The target is a BlaI/MecI/CopY family transcriptional regulator from Streptosporangiales.

Target sequence: MKEFGDLESAIMDALWAADRPLSVREVRERMHYDRAVAYTTVMTVAGILFRKGLLRREKTGRAWRYWPHETRAEHAARLMGEVLATGGDRKVTMVRFIERCSDEEVTRLHDVLAEARARRGIAS

Starting antibody Fv, numbered sequentially along each chain: VH: QVQLVQSGAEVKKPGASVKVSCKAFGYSSDLYPMHWVRQAPGQGLEWVGWILLDDGDTNYAQKFQGRVTMTRDTSISTAYMELSRLRSDDTAVYYCARFVDPPTLTEIWGQGTMVTVSS VL: DIQMTQSPSSVSASVGDRVTIACRASESIYDRLNWYQQRPGKAPQLLIYAADILTSGVPSRFSGSGSGTDFTLTINSLQPEDFATYYCQQGLSDPYTFGGGTKLEIK

Structure prediction before any mutation:
């Protein structure tokens, strides 16, 4: 499922990898793209991502600095929820997804579920 | 509402220099690169370069490198493009433009400045 | 530099006609394609950005499509005010480059 264009993905990836808000210049420097992207283009697409609610920004001096509204994991979780909502039966969908997982992934999911139930106080 | 107003037409001889101004009017706190684009009579559009108004950083098309200088004076919201060692094929309308992110900000072009280079 | 090849160079058409203008990039520019309209004696005006998104105030008879290297501007049911020159422009990398233009003339 492709939520972003290739350029939007490159910008989001640079910002998700950063440990601080970045200026447009810094995003350009950190992007992994098969060619240099124009300054104005990065600025424009970052602005679009901000209006879509995917980025936050603050003004430092006369320039905007951007950071993701959600972590990469939080964003992925939101997308997973949307996919589950568009399907018919959420249980069947989750079963099919787990059937595609490796044994290691199933073990990790079991551990994550146990931890989540403990945090929520849900008895087994 | 932002408006870009450029200096008037210029007539120059080959070898001279020309400096075109572009003044921004309006209440925008955002700094965007100011682009310069030219159009020879009856011809298409050609990008010259841009200047960042906040720190003065520039990027020029290779064809103009060494002949173009872009500057700005933030106190009067004005950008400048100077082209030196003029040739007859530099005859064109020179536009300044603020390329922005529609739909939140309108892309704005100046009215153009005709520069004629003739002997 | 990314070369933009635009065709045709001119079109003669009547009010009410449908016109299609093509633009090809020398390498993939993804969806970073803009379309401009320029009336005689005026500066260009942005019509479509990101290949297919209409700028505010642009009539719905204009549409854009394409990605990668091949792009199309379509004008359905031409109006008298649509007779102008149209340019595509790649907005991926410096230097921004423009197609050669398509002059749309009344028949």
């Amino acid at each position: 499922m492709k939520e972003f264009g290739d350029l939007e993905s490159a910008i989001m990836d640079a910002l998700w990898a950063a440990d601080r808000p970045l200026s447009v210049r810094e995003v350009r420097e950190r992007m992994h793209y098969d060619r240099a992207v124009a300054y104005t283009t990065v600025m424009t697409v970052a602005g679009i991502l901000f209006r879509k609610g995917l980025l936050r920004r603050e003004k430092t001096g006369r320039a905007w600095r951007y950071w993701p509204h959600e972590t990469r994991a939080e964003h992925a979780a939101r997308l997973m929820g949307e996919v589950l909502a568009t399907g018919g039966d959420r249980k069947v969908t989750m079963v099919r997804f787990i059937e595609r997982c490796s044994d290691e992934e199933v073990t990790r999911l079991h551990d994550v579920l146990a931890e989540a139930r403990a945090r929520r106080g849900i008895a087994s | 509402q932002v408006q870009l107003v450029q200096s008037g037409a210029e007539v120059k001889k080959p070898g001279a220099s020309v400096k075109v101004s572009c003044k921004a009017f309006g209440y925008s706190s955002d700094l965007y690169p100011m682009h310069w684009v030219r159009q020879a009579p009856g011809q298409g559009l050609e990008w010259v370069g841009w200047i960042l108004l906040d720190d003065g950083d520039t990027n020029y098309a290779q064809k103009f490198q060494g002949r173009v200088t872009m500057t700005r004076d933030t106190s009067i919201s004005t950008a400048y493009m100077e082209l030196s060692r003029l040739r007859s094929d530099d005859t064109a309308v020179y536009y300044c433009a603020r390329f922005v992110d529609p739909p939140t900000l309108t892309e704005i072009w100046g009215q153009g400045t005709m520069v004629t280079v003739s002997s | 530099d990314i070369q933009m090849t635009q065709s045709p160079s001119s079109v003669s058409a009547s009010v009410g006609d449908r016109v299609t203008i093509a633009c090809r990039a020398s390498e993939s520019i993804y969806d970073r394609l803009n379309w401009y309209q320029q009336r005689p004696g005026k500066a260009p005006q942005l019509l479509i950005y990101a290949a297919d998104i209409l700028t505010s105030g642009v009539p719905s008879r204009f549409s854009g499509s394409g990605s990668g290297t091949d792009f199309t501007l379509t004008i359905n049911s031409l109006q008298p005010e649509d007779f102008a020159t149209y340019y595509c422009q790649q907005g991926l990398s410096d230097p921004y480059t423009f197609g050669g233009g398509t002059k749309l003339e009344i028949k």

All structures and binding effects described here are computed, not measured.

## Mutant 1

Heavy tyrosine 32 to proline is paired with light leucine 92 to threonine. The tyrosine rests on target Met43, while the leucine touches target Arg35 and Val37 and shares a backbone hydrogen bond with Ala38. With these mutations, the target is predicted to find the antibody a far looser partner. No reliable bound structure emerges to explain why, and the starting design remains the running best.

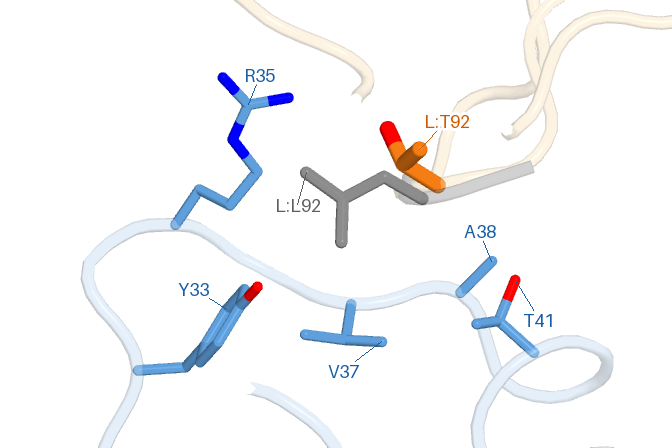
Light leucine 92 to threonine near target Arg35, Val37 and Ala38, with the old side chain gray, the new one orange and target residues blue. Each close-up shows one of several predicted models, with close polar atoms joined by dashes; the text goes by what most predictions agree on, which may be fewer bonds.

## Mutant 2

Light leucine 92 to threonine now accompanies heavy proline 102 to alanine, whose original ring grazes target Arg51. The predicted binding verdict is much worse, again without a dependable structure. Suspicion falls on the shared threonine, which offers less nonpolar surface than leucine, but it is not tested alone.

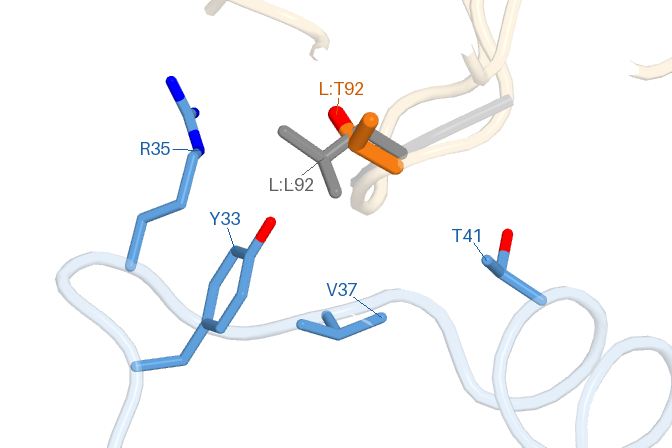
Light leucine 92 to threonine, overlaid on the earlier design's pose, beside target Tyr33, Arg35, Val37 and Thr41.

## Mutant 3

Heavy tyrosine 32 to tryptophan enlarges the ring against target Met43, and heavy valine 100 to leucine lengthens a side chain that scarcely reaches target Thr44. The computed effect on binding is favorable, and both mutations enter the running best.

Heavy Trp32 keeps the methionine contact, while heavy Leu100 meets target Thr44 through packing and a backbone hydrogen bond. Nearby, heavy Pro102 reaches target Gly47, and target Arg51 trades its salt bridge with heavy Asp101 for a hydrogen bond to the backbone of heavy Pro103. The larger side chains may fill the interface better, though neither can be credited separately.

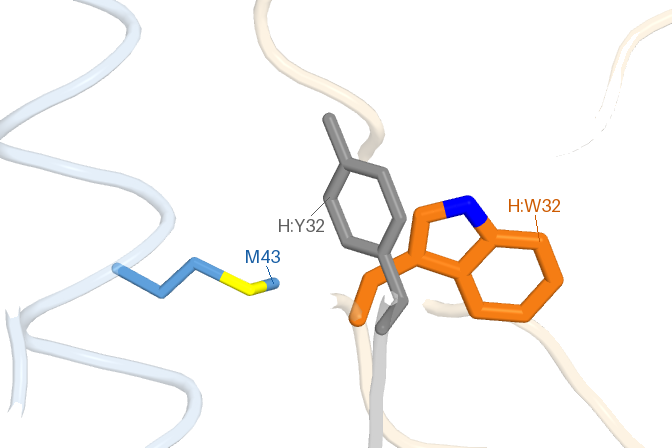
Heavy tyrosine 32 to tryptophan beside target Met43.

## Mutant 4

Heavy aspartate 57 to glutamate comes with light tyrosine 96 to leucine. The aspartate brushes target Arg25, and the tyrosine lies against target Ala38 and Thr40 while hydrogen bonding to Thr41. Given these mutations, the model expects greatly diminished binding. The complex cannot be placed with confidence, but leucine's lack of a ring and hydroxyl is a plausible cause.

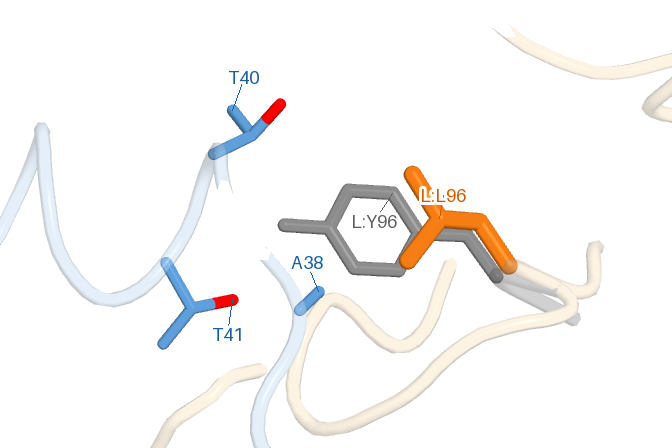
Light tyrosine 96 to leucine beside target Ala38, Thr40 and Thr41.

## Mutant 5

The mutations are heavy proline 103 to serine and light tyrosine 30 to glycine. The proline's backbone hydrogen bonds to target Arg51, and the tyrosine leans on target Asp6 and Tyr33. If both are made, binding is predicted to be better, and this mutant becomes the running best.

Heavy Ser103 preserves the backbone bond, while light Gly30 makes no lasting contact. Heavy Pro102 gains target Ile48, and light Leu92 gains target Tyr33 and a backbone hydrogen bond to Thr41, although heavy Leu100 no longer packs against target Thr44. Removing a rigid residue and a bulky one may let their neighbors settle closer.

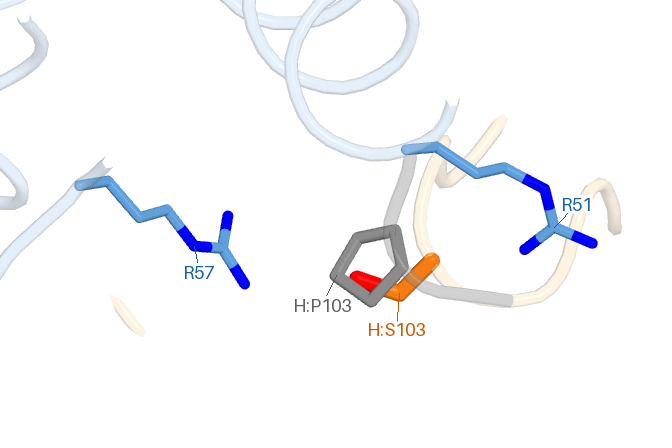
Heavy proline 103 to serine with target Arg51 and Arg57.

## Mutant 6

Heavy tryptophan 32 to isoleucine and heavy aspartate 54 to lysine alter residues touching target Met43 and Arg62, respectively. The target is expected to find this antibody an essentially unchanged partner, so the running best stands. Both contacts survive, suggesting that the methionine accepts an aliphatic neighbor. The lysine hydrogen bonds to the backbone of target Arg62 but approaches the positive Arg25, effects that may cancel.

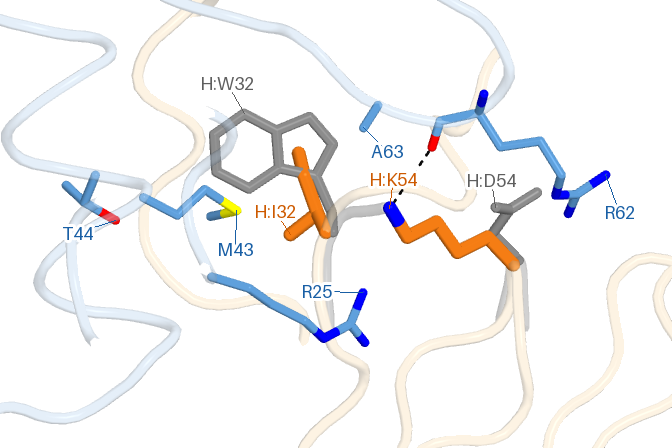
Heavy aspartate 54 to lysine and tryptophan 32 to isoleucine near target Arg25, Met43 and Arg62.

## Mutant 7

Heavy leucine 52 to aspartate is combined with light serine 93 to lysine. The leucine contacts target Tyr39, and the serine hydrogen bonds to target Arg35 and the backbone of Ala36. The verdict on modelled binding is that it worsens.

The aspartate only skims target Tyr39 and Met43, and the lysine touches target Ala36 without the serine's hydrogen bonds. Either the lost nonpolar packing or the lost polar contacts could be responsible.

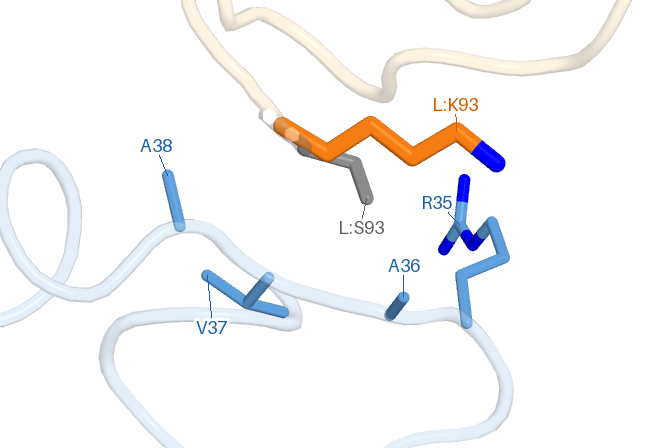
Light serine 93 to lysine beside target Arg35, Ala36, Val37 and Ala38.

## Mutant 8

Heavy leucine 31 to phenylalanine joins light leucine 92 to phenylalanine. The first leucine sits against target Arg62 and Ala63, the second against target Tyr33 and Val37. The predicted effect on binding is detrimental.

Heavy Phe31 adds a contact with target Trp64. Light Phe92 keeps its backbone bonds but exchanges target Val37 for Arg35, which loses its hydrogen bond to light Ser93. The added bulk may disturb the fit around this arginine.

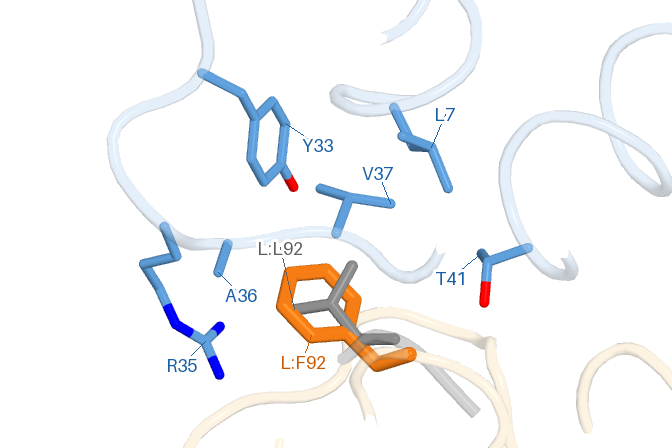
Light leucine 92 to phenylalanine near target Tyr33, Arg35 and Val37.

## Mutant 9

Light arginine 32 to glutamate reverses a charge beside target Leu7, and light serine 93 to arginine replaces a hydrogen bonding partner of target Arg35 and Ala36. Given this pair, the model expects diminished binding.

The glutamate still touches target Leu7. The new arginine forms a salt bridge with target Asp34 and bonds to the neighboring backbone, but lies close to target Arg35. Repulsion between the arginines may outweigh those gains.

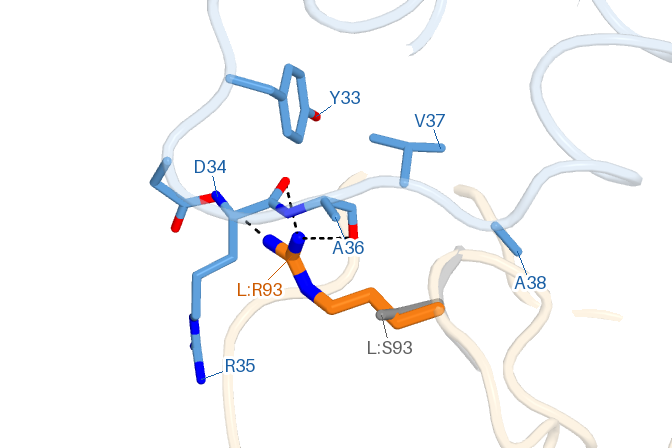
Light serine 93 to arginine near target Asp34, Arg35 and Ala36.

## Mutant 10

Heavy leucine 31 to lysine changes a neighbor of target Arg62 and Ala63, and heavy leucine 105 to valine shortens a side chain on target Arg51. If these are made, binding is predicted to be poorer. Both new residues keep the same partners, so the contacts offer no clear explanation.

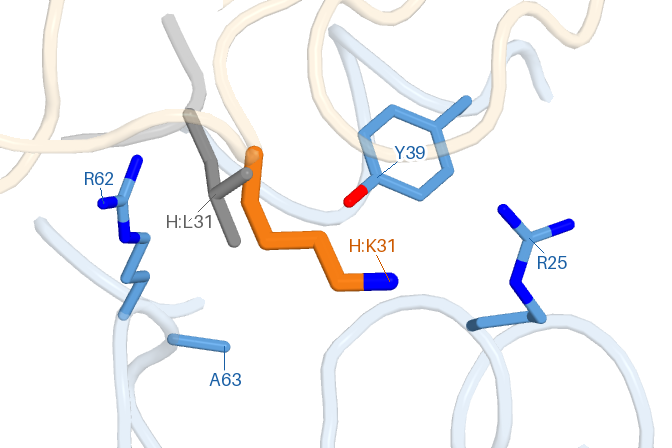
Heavy leucine 31 to lysine with target Arg25, Tyr39, Arg62 and Ala63.

## Mutant 11

Light leucine 92 to phenylalanine, beside target Tyr33 and Val37, is now paired with light tyrosine 96 to phenylalanine, where the tyrosine hydrogen bonds to target Thr41. The target is predicted to find this mutant a much looser partner.

Light Phe92 keeps the leucine's contacts and adds target Arg35. Light Phe96 still covers target Ala38 and Thr40, but the bonds to Thr41 vanish. The drop exceeds that of mutant 8, which also carries light Phe92, suggesting that the tyrosine hydroxyl matters.

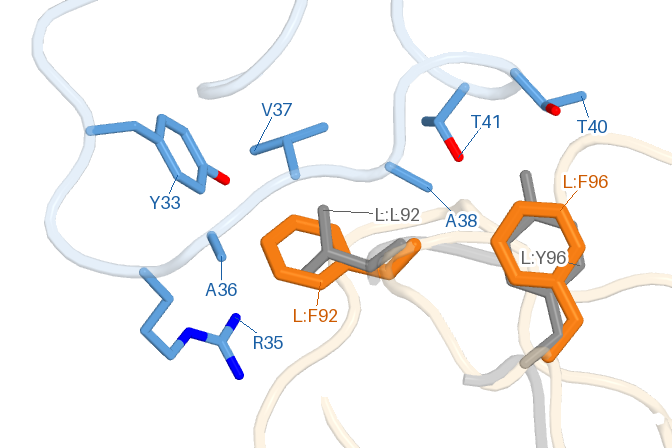
Light leucine 92 and tyrosine 96, each to phenylalanine, near target Tyr33, Val37, Thr40 and Thr41.

## Mutant 12

Light arginine 32 to lysine alters the contact with target Leu7, and light tyrosine 96 to aspartate replaces the ring at target Ala38, Thr40 and Thr41. The computed verdict is worsened binding.

The lysine retains target Leu7 and adds a salt bridge to Glu8, whereas the aspartate has no stable contact. Losing the tyrosine probably dominates. The salt bridge may explain why the decline is milder than with its other replacements.

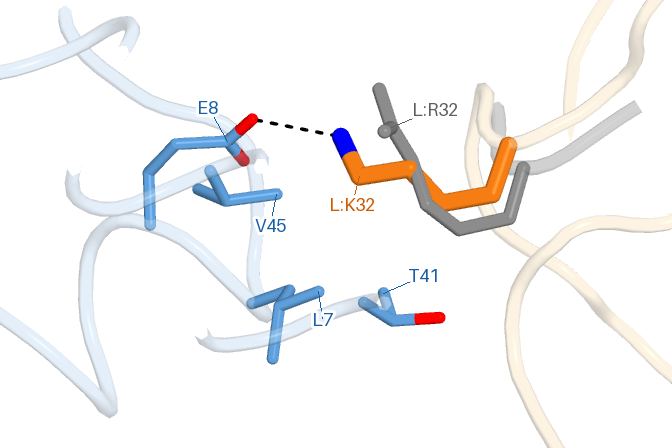
Light arginine 32 to lysine with target Leu7, Glu8, Thr41 and Val45.

## Mutant 13

Heavy aspartate 55 to glutamate accompanies light glycine 91 to glutamine. The aspartate forms a salt bridge with target Arg25, and the glycine's backbone hydrogen bonds to target Thr41. The predicted effect on binding is roughly neutral, and neither mutation is kept.

The glutamate loses the bridge and merely grazes target Arg62, while the glutamine preserves the backbone bond. That bridge may be dispensable, perhaps because heavy Asp57 also pairs with target Arg25.

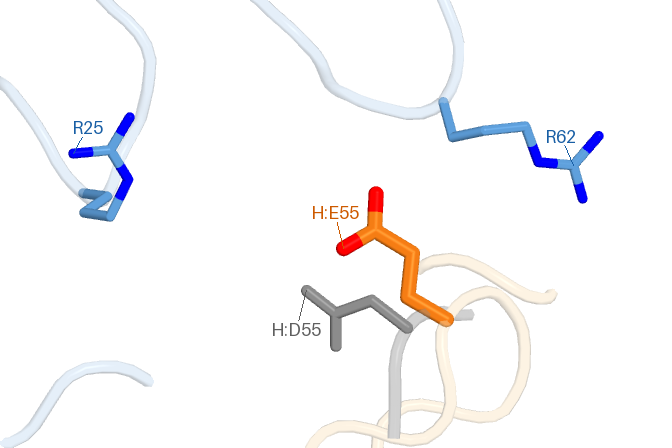
Heavy aspartate 55 to glutamate with target Arg25 and Arg62.

## Mutant 14

Light serine 93 to arginine and light aspartate 94 to phenylalanine enlarge adjacent residues, the first bonded to target Arg35 and Ala36, the second touching target Ala38. Given both, the model expects sharply diminished binding.

The arginine bridges to target Asp34 but lacks the serine's hydrogen bonds, and the phenylalanine stays against target Ala38. Light Ile2 and Glu27 stop packing against target Arg35. This target loop may accommodate so much bulk poorly.

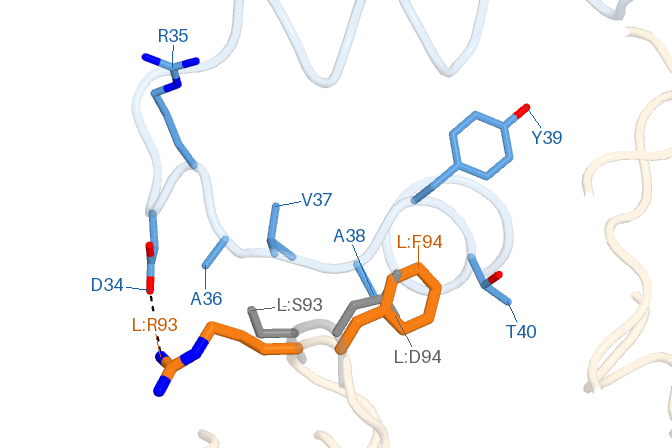
Light serine 93 to arginine and aspartate 94 to phenylalanine near target Asp34, Arg35, Ala36 and Ala38.

## Mutant 15

Heavy aspartate 57 to glycine and light aspartate 94 to glycine replace a salt bridge partner of target Arg25 and a neighbor of target Ala38. If both are made, binding is predicted to be far poorer. No trustworthy complex results, so lost acidic side chains and added loop flexibility are only possible explanations.

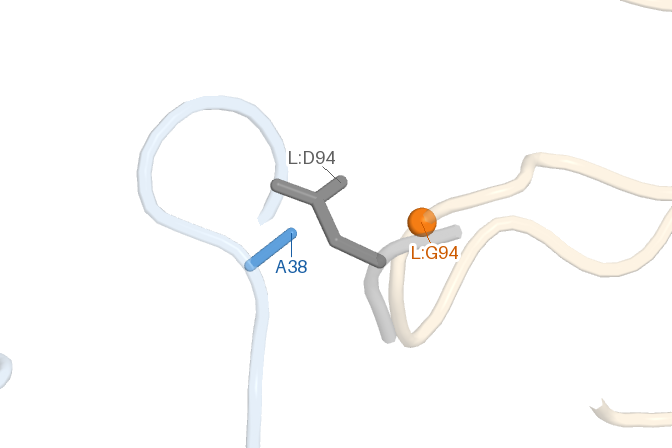
Light aspartate 94 to glycine beside target Ala38.

## What the predictions favor

The best design overall is mutant 5, with predicted binding far better than that of the starting antibody. It carries heavy tyrosine 32 to tryptophan, valine 100 to leucine and proline 103 to serine, together with light tyrosine 30 to glycine. Its interface is modelled with moderate confidence.

Final sequence: VH: QVQLVQSGAEVKKPGASVKVSCKAFGYSSDLWPMHWVRQAPGQGLEWVGWILLDDGDTNYAQKFQGRVTMTRDTSISTAYMELSRLRSDDTAVYYCARFLDPSTLTEIWGQGTMVTVSS VL: DIQMTQSPSSVSASVGDRVTIACRASESIGDRLNWYQQRPGKAPQLLIYAADILTSGVPSRFSGSGSGTDFTLTINSLQPEDFATYYCQQGLSDPYTFGGGTKLEIK

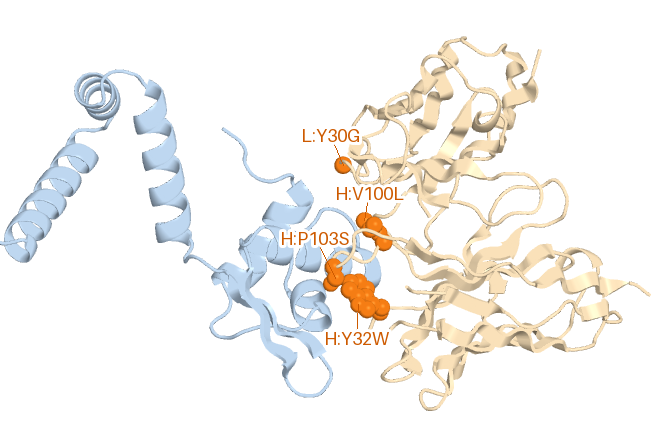
The final complex, with the target pale blue, the binder pale orange and side chains that differ from the start as orange spheres.

Because the mutations come in pairs, preferences at single positions are inferences. The clearest lie in light CDR3, which meets the target between Tyr33 and Thr41. There the predictions favor light Tyr96 for its ring and hydroxyl, light Leu92 for moderate nonpolar bulk, light Ser93 for compact hydrogen bonding, and light Asp94 over phenylalanine or glycine.

On the heavy chain, they favor hydrophobic residues at 32 and 52 against target Met43 and Tyr39, leucines at 31 and 105, and an aspartate at 57 facing target Arg25. The preferred heavy CDR3 carries Leu100, Pro102 and Ser103 along the target helix from Thr44 to Arg51, in company with a small residue at light 30. Heavy 54 and 55 and light 91 appear more tolerant.

The predictions argue against replacing light Tyr96, putting threonine or phenylalanine at light 92, or placing a long positive side chain at light 93 beside target Arg35, even when it gains a salt bridge.